Pairing a minibinder with a strand of LptA

A histidine, flanked by isoleucines, marks the strand where this minibinder meets its target, the lipopolysaccharide transport periplasmic protein LptA of Acinetobacter larvae. Every structure and binding effect described here comes from prediction, and none from measurement.

The target sequence is MMAMLCSHSYAAKVDPDFQQAIHIQAEYANVNLDQGGGKISGQFIATQGSMQIMAEQVDLRQQPDKSLDHLIATGHPVKFKKTNYQNGEHLNGSAQHIDYNAKTLVLTLTGQAHLSSDQGRDMRAHQIVYALTSGEIEAKTVQIIIPPSKQQHSIPLRP

The starting binder is MKKRNVSIPLEQIKGVLFLGMAYRDEDGKVKKEYLSSDKSEELLEEFKKRHEEELDKLFEELKKELEEEKQ

Predicted structure:
């Protein structure tokens, strides 16, 4: 690879949200950082700057070194909001599950995933992956691909 | 079980995960806790200064609610 391209310069300016604390509101929480995480439930709302996740239940998972690994949210639906500060886009999302990977800063929306914005974006898929630092967003239909591995089918993304 | 919305600040500072909570425990007592993934008194005090007012308000609201239930 070309040596240390401009990635450091972009990462330094990208997103003020990750300099903010996460503020969680919920009805119930059972958290034990000595035993690898916790469960938080009941009208769950997490806010980190412009980023907001609303769910019925969240699992908080830790790495073996006890640092934050994942936040896994479930609901009917789980809802998501964020400003993409690279382009000013205001995103709204929903799914049955949202997995926030706190190490890679990747959000994965799974199960009737929908992501829309004030700049005309409207994506519907089984899974949508949003790389928060780069702003890249990709739709995937993983569930449709698995069963007919022997056959070559093109399955429309629109159900 | 009736529960109030609980505000839980969570922050990672220099690789250490911090979390604050105010809640009612299984004995019905109101508690306020700060949790961390590693021991650092300096970083814990920094985290507390940012979030203590929020947690103190929640703690007092839970105490008031508990006293009303005893009447």
């Amino acid at each position: 690879m070309m040596a240390m391209l401009c990635s450091h310069s972009y990462a330094a300016k990208v997103d003020p949200d990750f300099q903010q604390a996460i503020h969680i509101q919920a009805e119930y929480a059972n958290v034990n950082l000595d035993q690898g995480g916790g469960k938080i439930s009941g009208q769950f709302i997490a806010t980190q700057g412009s980023m907001q996740i609303m769910a019925e239940q969240v699992d908080l998972r830790q790495q073996p070194d006890k640092s934050l690994d994942h936040l896994i949210a479930t609901g009917h639906p789980v809802k998501f909001k964020k400003t993409n500060y690279q382009n000013g886009e205001h995103l709204n999302g929903s799914a049955q599950h949202i997995d926030y990977n706190a190490k890679t800063l990747v959000l994965t929306l799974t199960g009737q995933a929908h992501l829309s914005s004030d700049q005309g974006r409207d994506m519907r898929a089984h899974q949508i992956v949003y790389a928060l630092t780069s702003g890249e967003i990709e739709a995937k239909t993983v569930q449709i691909i698995i069963p007919p591995s022997k056959q070559q089918h093109s399955i429309p993304l629109r159900p | 079980m009736k529960k109030r919305n609980v505000s839980i600040p969570l922050e990672q500072i220099k690789g250490v995960l911090f979390l604050g909570m105010a809640y009612r425990d299984e004995d019905g007592k109101v508690k306020k806790e700060y949790l961390s993934s590693d021991k650092s008194e300096e970083l814990l005090e920094e985290f507390k200064k940012r979030h203590e007012e929020e947690l103190d308000k929640l703690f007092e609201e839970l105490k008031k609610e508990l006293e009303e239930e005893k009447q």

The binder's first strand pairs with the target's, backbone to backbone: Val6 with Ala26, Ile8 with Ile24 and Leu10 with Ile22. Its second and third strands cover the target's Val31, Leu33 and Leu68. All mutations are in the binder, and each variant is compared with the parent, the best design so far. Mutations come in pairs, so neither partner can take sole credit or blame.

Summary for serine in place of Lys3 and lysine in place of Ile8: a large predicted setback. Lys3 rests on the target's Glu27 and Ile8 on its Ile24, whereas the variant cannot be placed reliably. Losing a favorable charge while putting another against a hydrocarbon surface could explain this.

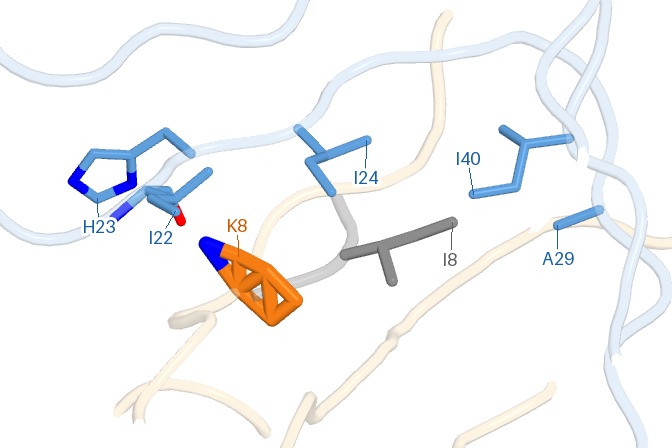
Lysine in place of Ile8 near the target's Ile22, Ile24 and Ile40, with the old side chain gray, the new one orange and target residues blue. Only one of the repeated predictions is pictured each time, with dashes for its possible hydrogen bonds; only those that persist from model to model count as bonds in the text.

What is modeled next is glutamate in place of Asn5 with phenylalanine in place of Leu17, and the pair appears to impair binding severely. Asn5 grazes the target's Glu27, and Leu17 lies against its Leu68. No dependable complex emerges, perhaps through repulsion between glutamates or crowding by the ring.

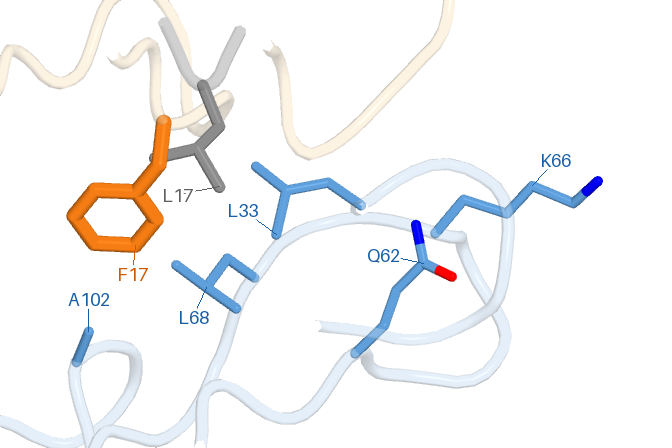
Phenylalanine in place of Leu17, with the target's Leu33, Gln62 and Leu68.

Here phenylalanines in place of Arg4 and His51 are examined. Predicted binding is greatly diminished. Arg4 only brushes the target's Ala26 and Glu27, and His51 its Ala21. Such light contacts do not explain why the variant's position becomes uncertain.

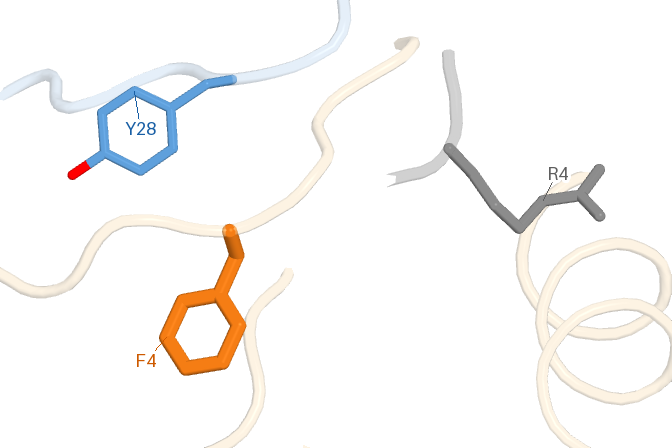
Phenylalanine in place of Arg4, overlaid on the parent's pose, with the target's Tyr28.

Summary for glutamate in place of Ser7 and glutamine in place of Leu35: a large predicted improvement. Position 7 stays marginal. Leu35 offers the target's Val31 and Leu33 only nonpolar contact, while Gln35 still rests on Leu33 and hydrogen-bonds to the backbone of both. Its amide probably satisfies exposed backbone groups that leucine cannot. The binder's Ile8 also reaches the target's Ile40. This variant becomes the parent.

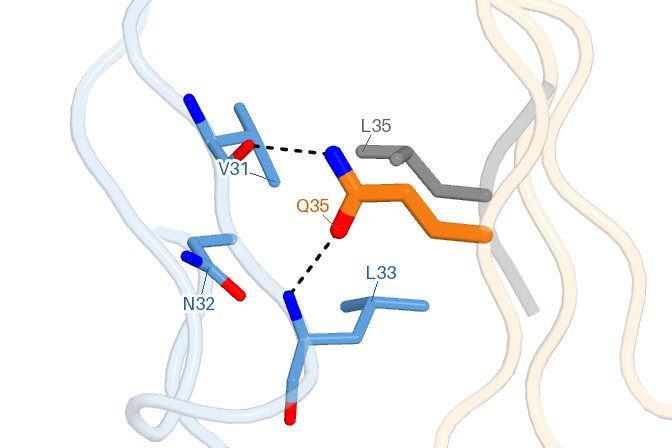
Glutamine in place of Leu35, with the target's Val31, Asn32 and Leu33.

What is modeled now is isoleucine in place of Lys2 with leucine in place of Glu7, and it appears to enhance binding. Ile2 comes within light reach of the target's Tyr28 and Ala29, and Leu7, like the glutamate, skims its Ile24 and Gln25. The notable changes are next door: Lys3 and Asn5 form backbone hydrogen bonds with the target's Ala29 and Glu27, and Arg4 settles on its Tyr28. Longer strand pairing seems to outweigh some lost packing, including that on the target's Ile40. Both mutations are carried forward.

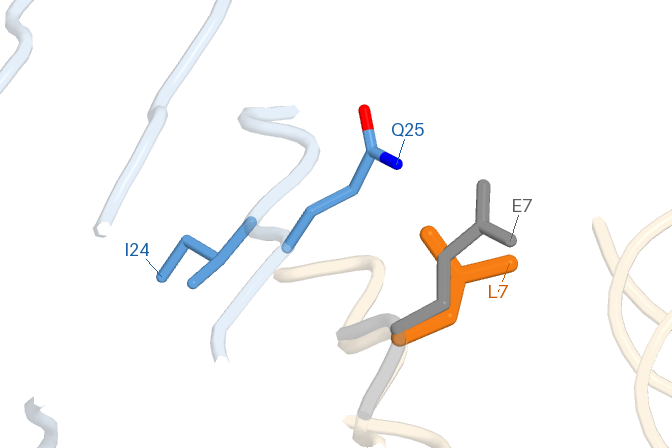
Leucine in place of Glu7, with the target's Ile24 and Gln25.

Here tyrosine in place of Lys3 and methionine in place of Glu11 are examined. Computed binding falls steeply. Met11 covers the target's Ala21 much as the glutamate does, but Tyr3 loses the backbone bond to its Ala29 and hardly meets Glu27 or Tyr28. A side chain can plausibly disturb pairing without forming the bond itself.

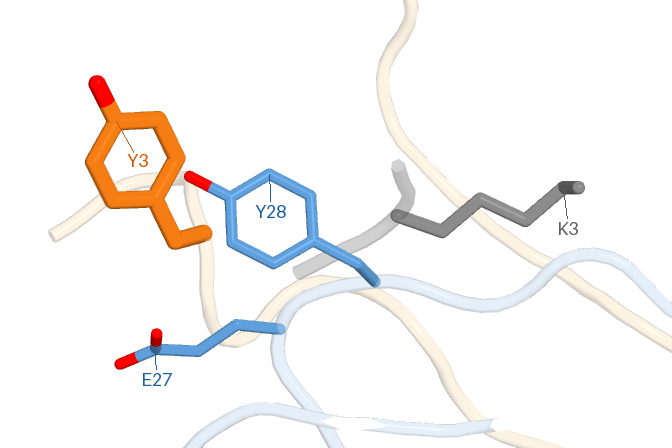
Tyrosine in place of Lys3, with the parent overlaid on the variant's pose, beside the target's Glu27 and Tyr28.

Summary for threonine in place of Asn5 and histidine in place of Leu19: a major predicted setback. Thr5 gives up the backbone bond to the target's Glu27, and the neighboring contacts with its Tyr28 and Ala29 go too. His19 adds the target's Val31 to the existing Leu33 contact, but a polar ring may suit that greasy patch poorly.

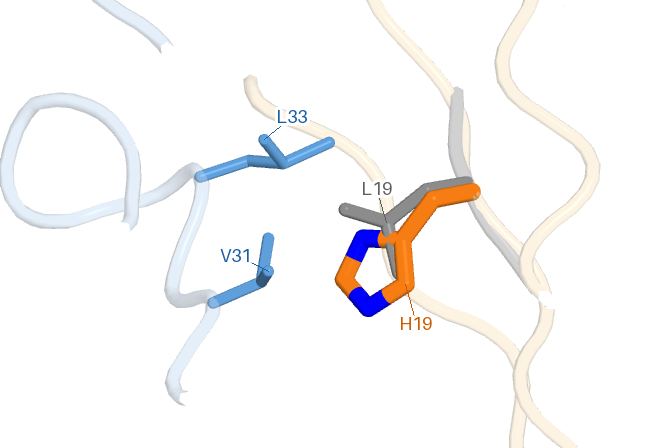
Histidine in place of Leu19, with the target's Val31 and Leu33.

What is modeled in this case is tyrosine in place of Lys3 with isoleucine in place of Glu54, and it appears to impair binding heavily. The backbone bond to the target's Ala29 vanishes again, along with Arg4's contact on its Tyr28. On the binder's helix, Glu54 hydrogen-bonds to the target's His23, which isoleucine's side chain cannot do. Either loss could matter.

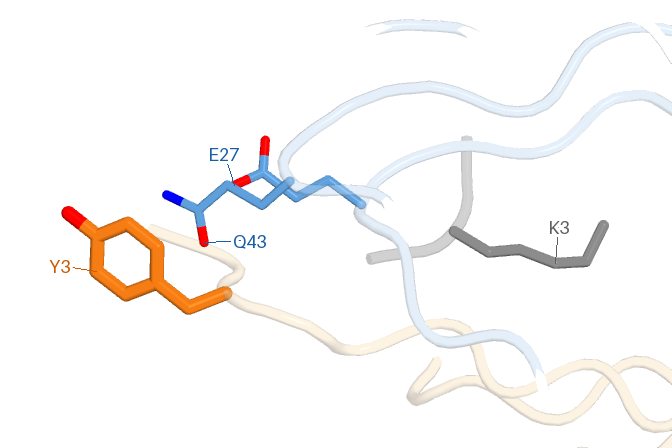
Tyrosine in place of Lys3, with the parent overlaid on the variant's pose, beside the target's Glu27 and Gln43.

Here methionine in place of Ile8 and glutamate in place of Gln35 are examined. Binding is expected to be much weaker. Met8 keeps its hold on the target's Ile24 and extends to Ala29 and Ile40, yet Lys3 and Asn5 lose their pairing. Glu35 retains the bond to the target's Leu33 backbone but drops Val31, possibly because a carboxylate cannot donate a hydrogen bond as an amide can.

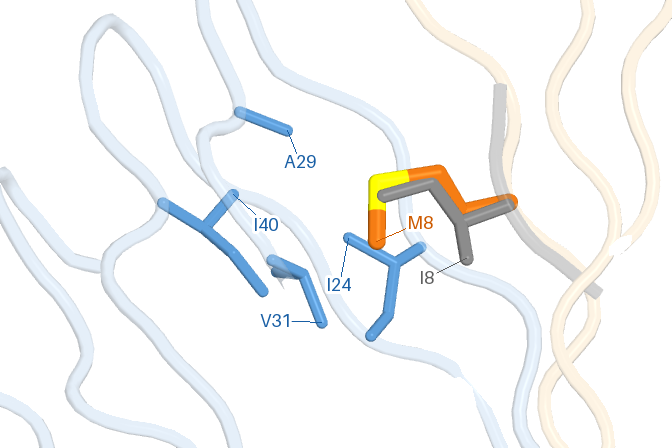
Methionine in place of Ile8, with the target's Ile24, Ala29, Val31 and Ile40.

Summary for glutamate in place of Ile2 and tyrosine in place of His51: a large predicted setback. Position 2 slips away from the target's Ala29, and Tyr51 stays as distant from its Ala21 and His23 as the histidine. These small shifts leave the result unexplained, though a negative charge near the target's Glu27 might contribute.

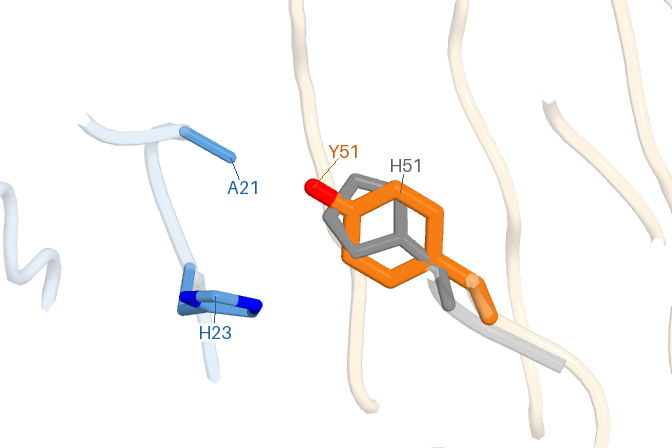
Tyrosine in place of His51, with the target's Ala21 and His23.

What is modeled here is leucine in place of Glu11 with glutamate in place of Leu19, and it appears to impair binding drastically. The parent's residues lie on the target's Ala21 and Leu33 respectively, while the variant finds no trustworthy position. Burying a charge against Leu33 is a likely cost.

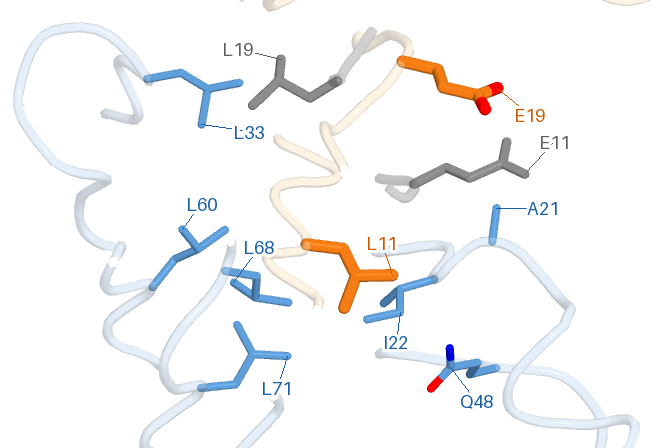
Glutamate in place of Leu19 and leucine in place of Glu11, overlaid on the parent's pose, with the target's Ala21, Ile22, Leu33 and Leu68.

Here lysine in place of Ile2 and methionine in place of Leu19 are examined. Predicted binding is diminished. Lys2 makes firmer contact with the target's Tyr28 than isoleucine does, but Met19 trades its Leu33 for Val31. Leucine's branched shape may fit this patch better than a flexible chain.

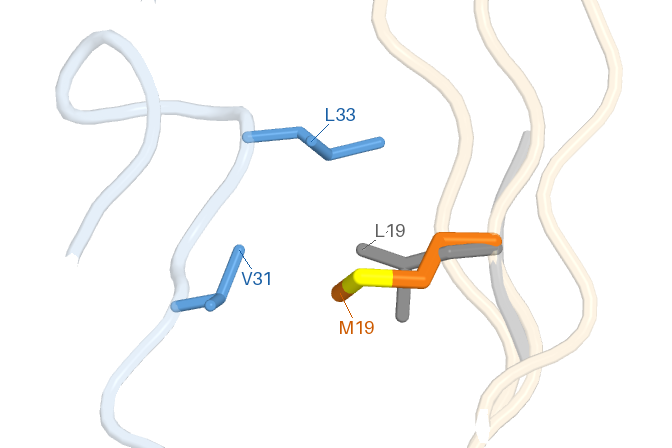
Methionine in place of Leu19, with the target's Val31 and Leu33.

Summary for leucines in place of Pro9 and Gln35: a predicted setback. Leu9 lies against the target's His23, which proline scarcely reaches. Leu35 keeps contact with the target's Leu33 but forfeits the hydrogen bonds to the Val31 and Leu33 backbone, which again suggests that the amide matters.

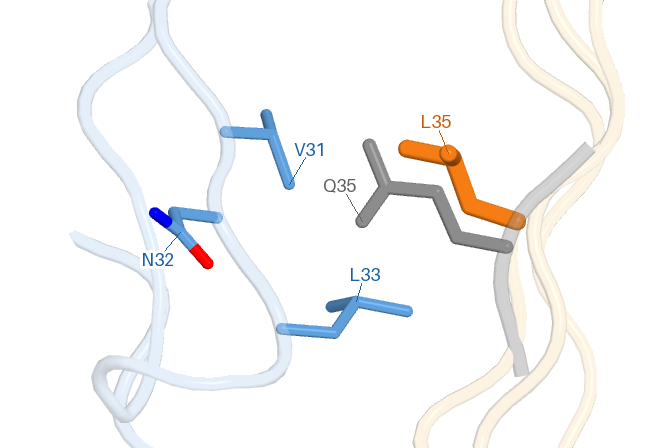
Leucine in place of Gln35, with the target's Val31, Asn32 and Leu33.

What is modeled next is arginine in place of both Gln35 and Ser37, and it appears to impair binding sharply. Arg35 bonds to the target's Val31 backbone but lets go of Leu33, as does the binder's Leu17. Arg37 spreads from the target's Lys66 onto Leu33 and Asp34. Bulk, or positive charge beside Lys66, may offset that wider contact.

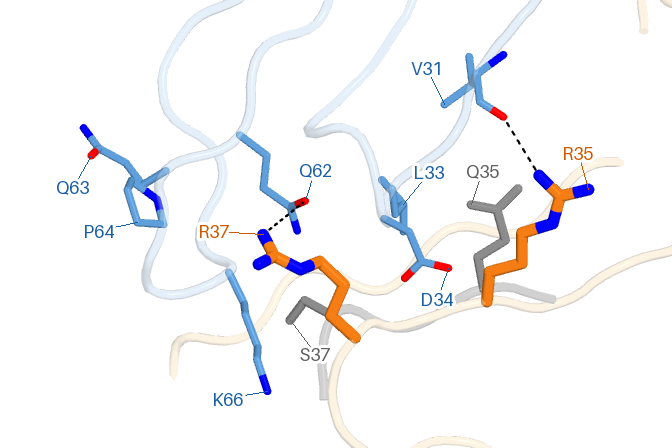
Arginines in place of Ser37 and Gln35, with the target's Val31, Leu33, Asp34 and Lys66.

Here asparagine in place of Met1 and methionine in place of Leu19 are examined. Modeled binding is far weaker. Met1 just grazes the target's Ala29 and Asn30, Leu19 sits on its Leu33, and the variant yields no reliable arrangement. Met19 has accompanied a milder loss, so the terminal residue may matter more than its contacts imply.

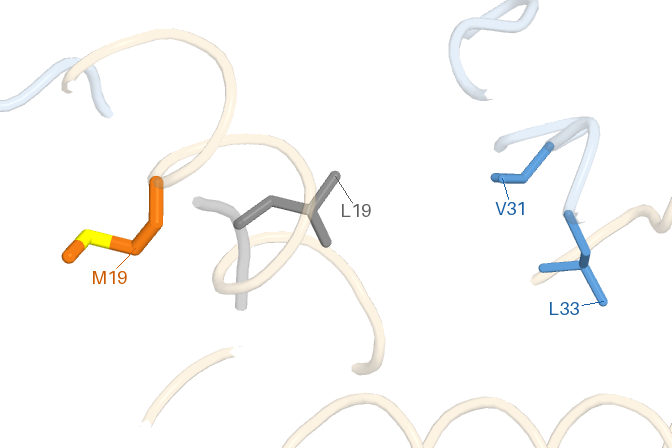
Methionine in place of Leu19, with the target's Val31 and Leu33.

Summary for isoleucine in place of Pro9 and asparagine in place of Ser40: a predicted improvement. Position 40 stays clear of the target. Ile9 closes onto the target's His23, while Val6 and Leu7 gain its Tyr28 and Gln25. Isoleucine suits a strand better than proline, which may tighten the fit. Leu9 makes the same gains in a weaker variant, but that one lacks Gln35. This design is the new parent.

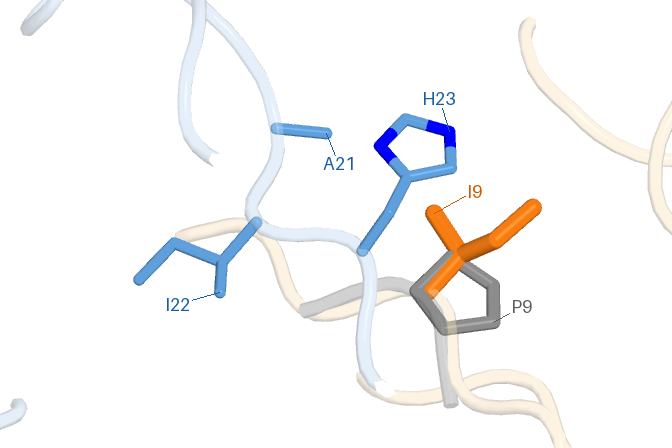
Isoleucine in place of Pro9, with the target's Ala21, Ile22 and His23.

What is modeled on this parent is, again, tyrosine in place of Lys3 with methionine in place of Glu11, and it appears to impair binding greatly. Met11 keeps the target's Ala21. Tyr3 now leans on the target's Tyr28, but Arg4 loses that contact and the backbone bond to Ala29 breaks. Ring contact seems a poor substitute for pairing.

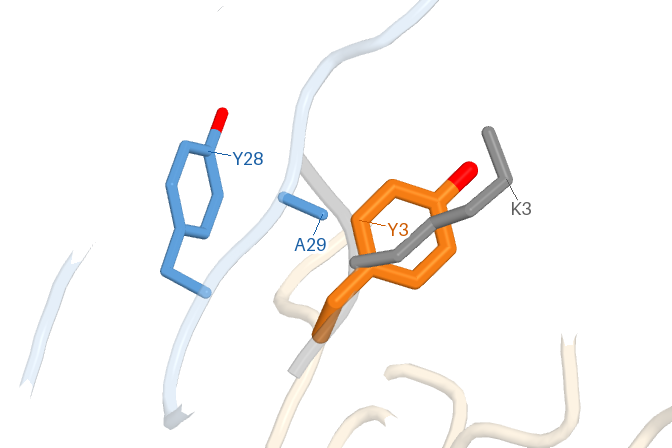
Tyrosine in place of Lys3, with the target's Tyr28 and Ala29.

Here phenylalanine in place of Leu44 and tyrosine in place of His51 are examined. Predicted binding is essentially unaffected. Position 44 remains off the interface, and Tyr51 firms up a faint contact with the target's Ala21 to no evident benefit. The parent is retained.

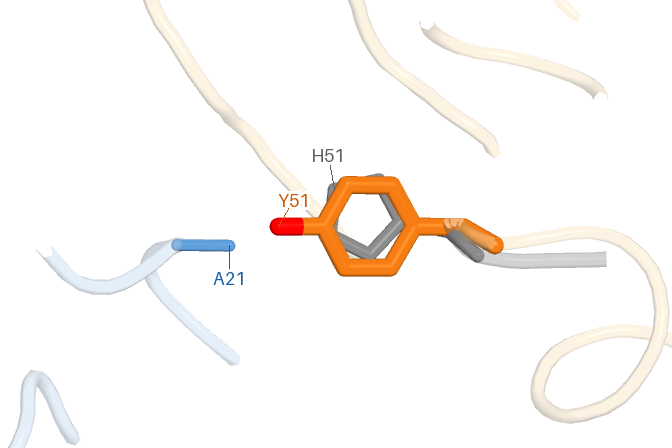
Tyrosine in place of His51, with the target's Ala21.

The best design carries Ile2, Leu7, Ile9, Gln35 and Asn40. Its interface is modeled with confidence, and it is predicted to bind far better than the start.

Its sequence is MIKRNVLIILEQIKGVLFLGMAYRDEDGKVKKEYQSSDKNEELLEEFKKRHEEELDKLFEELKKELEEEKQ

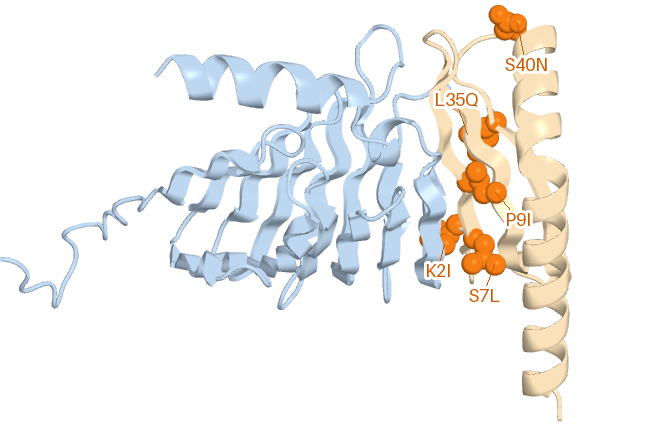
The final complex, with the target pale blue, the binder pale orange and side chains that differ from the start as orange spheres.

The predictions favor a binder that pairs along the target's strand from Ile22 to Ala29, using the backbones of Leu10, Ile8, Val6, Asn5 and Lys3. Branched hydrophobic side chains suit binder positions 6 to 10, with Ile8 on the target's Ile24 and Leu10 on its Ile22 and Leu60. The target's His23 is well served by Ile9 and a hydrogen-bonding Glu54, and its Tyr28 by Arg4 and Val6.

Around the target's Val31 and Leu33, the predictions favor leucines at binder positions 17 and 19 and a neutral glutamine at 35 that reaches the backbone of both. With the caution that no mutation is tested alone, they disfavor tyrosine at 3, lysine or methionine at 8, polar residues or methionine at 19, and charge at 35. Extra side-chain contact that comes at the cost of hydrogen bonds to the target's backbone is consistently a poor trade in these models.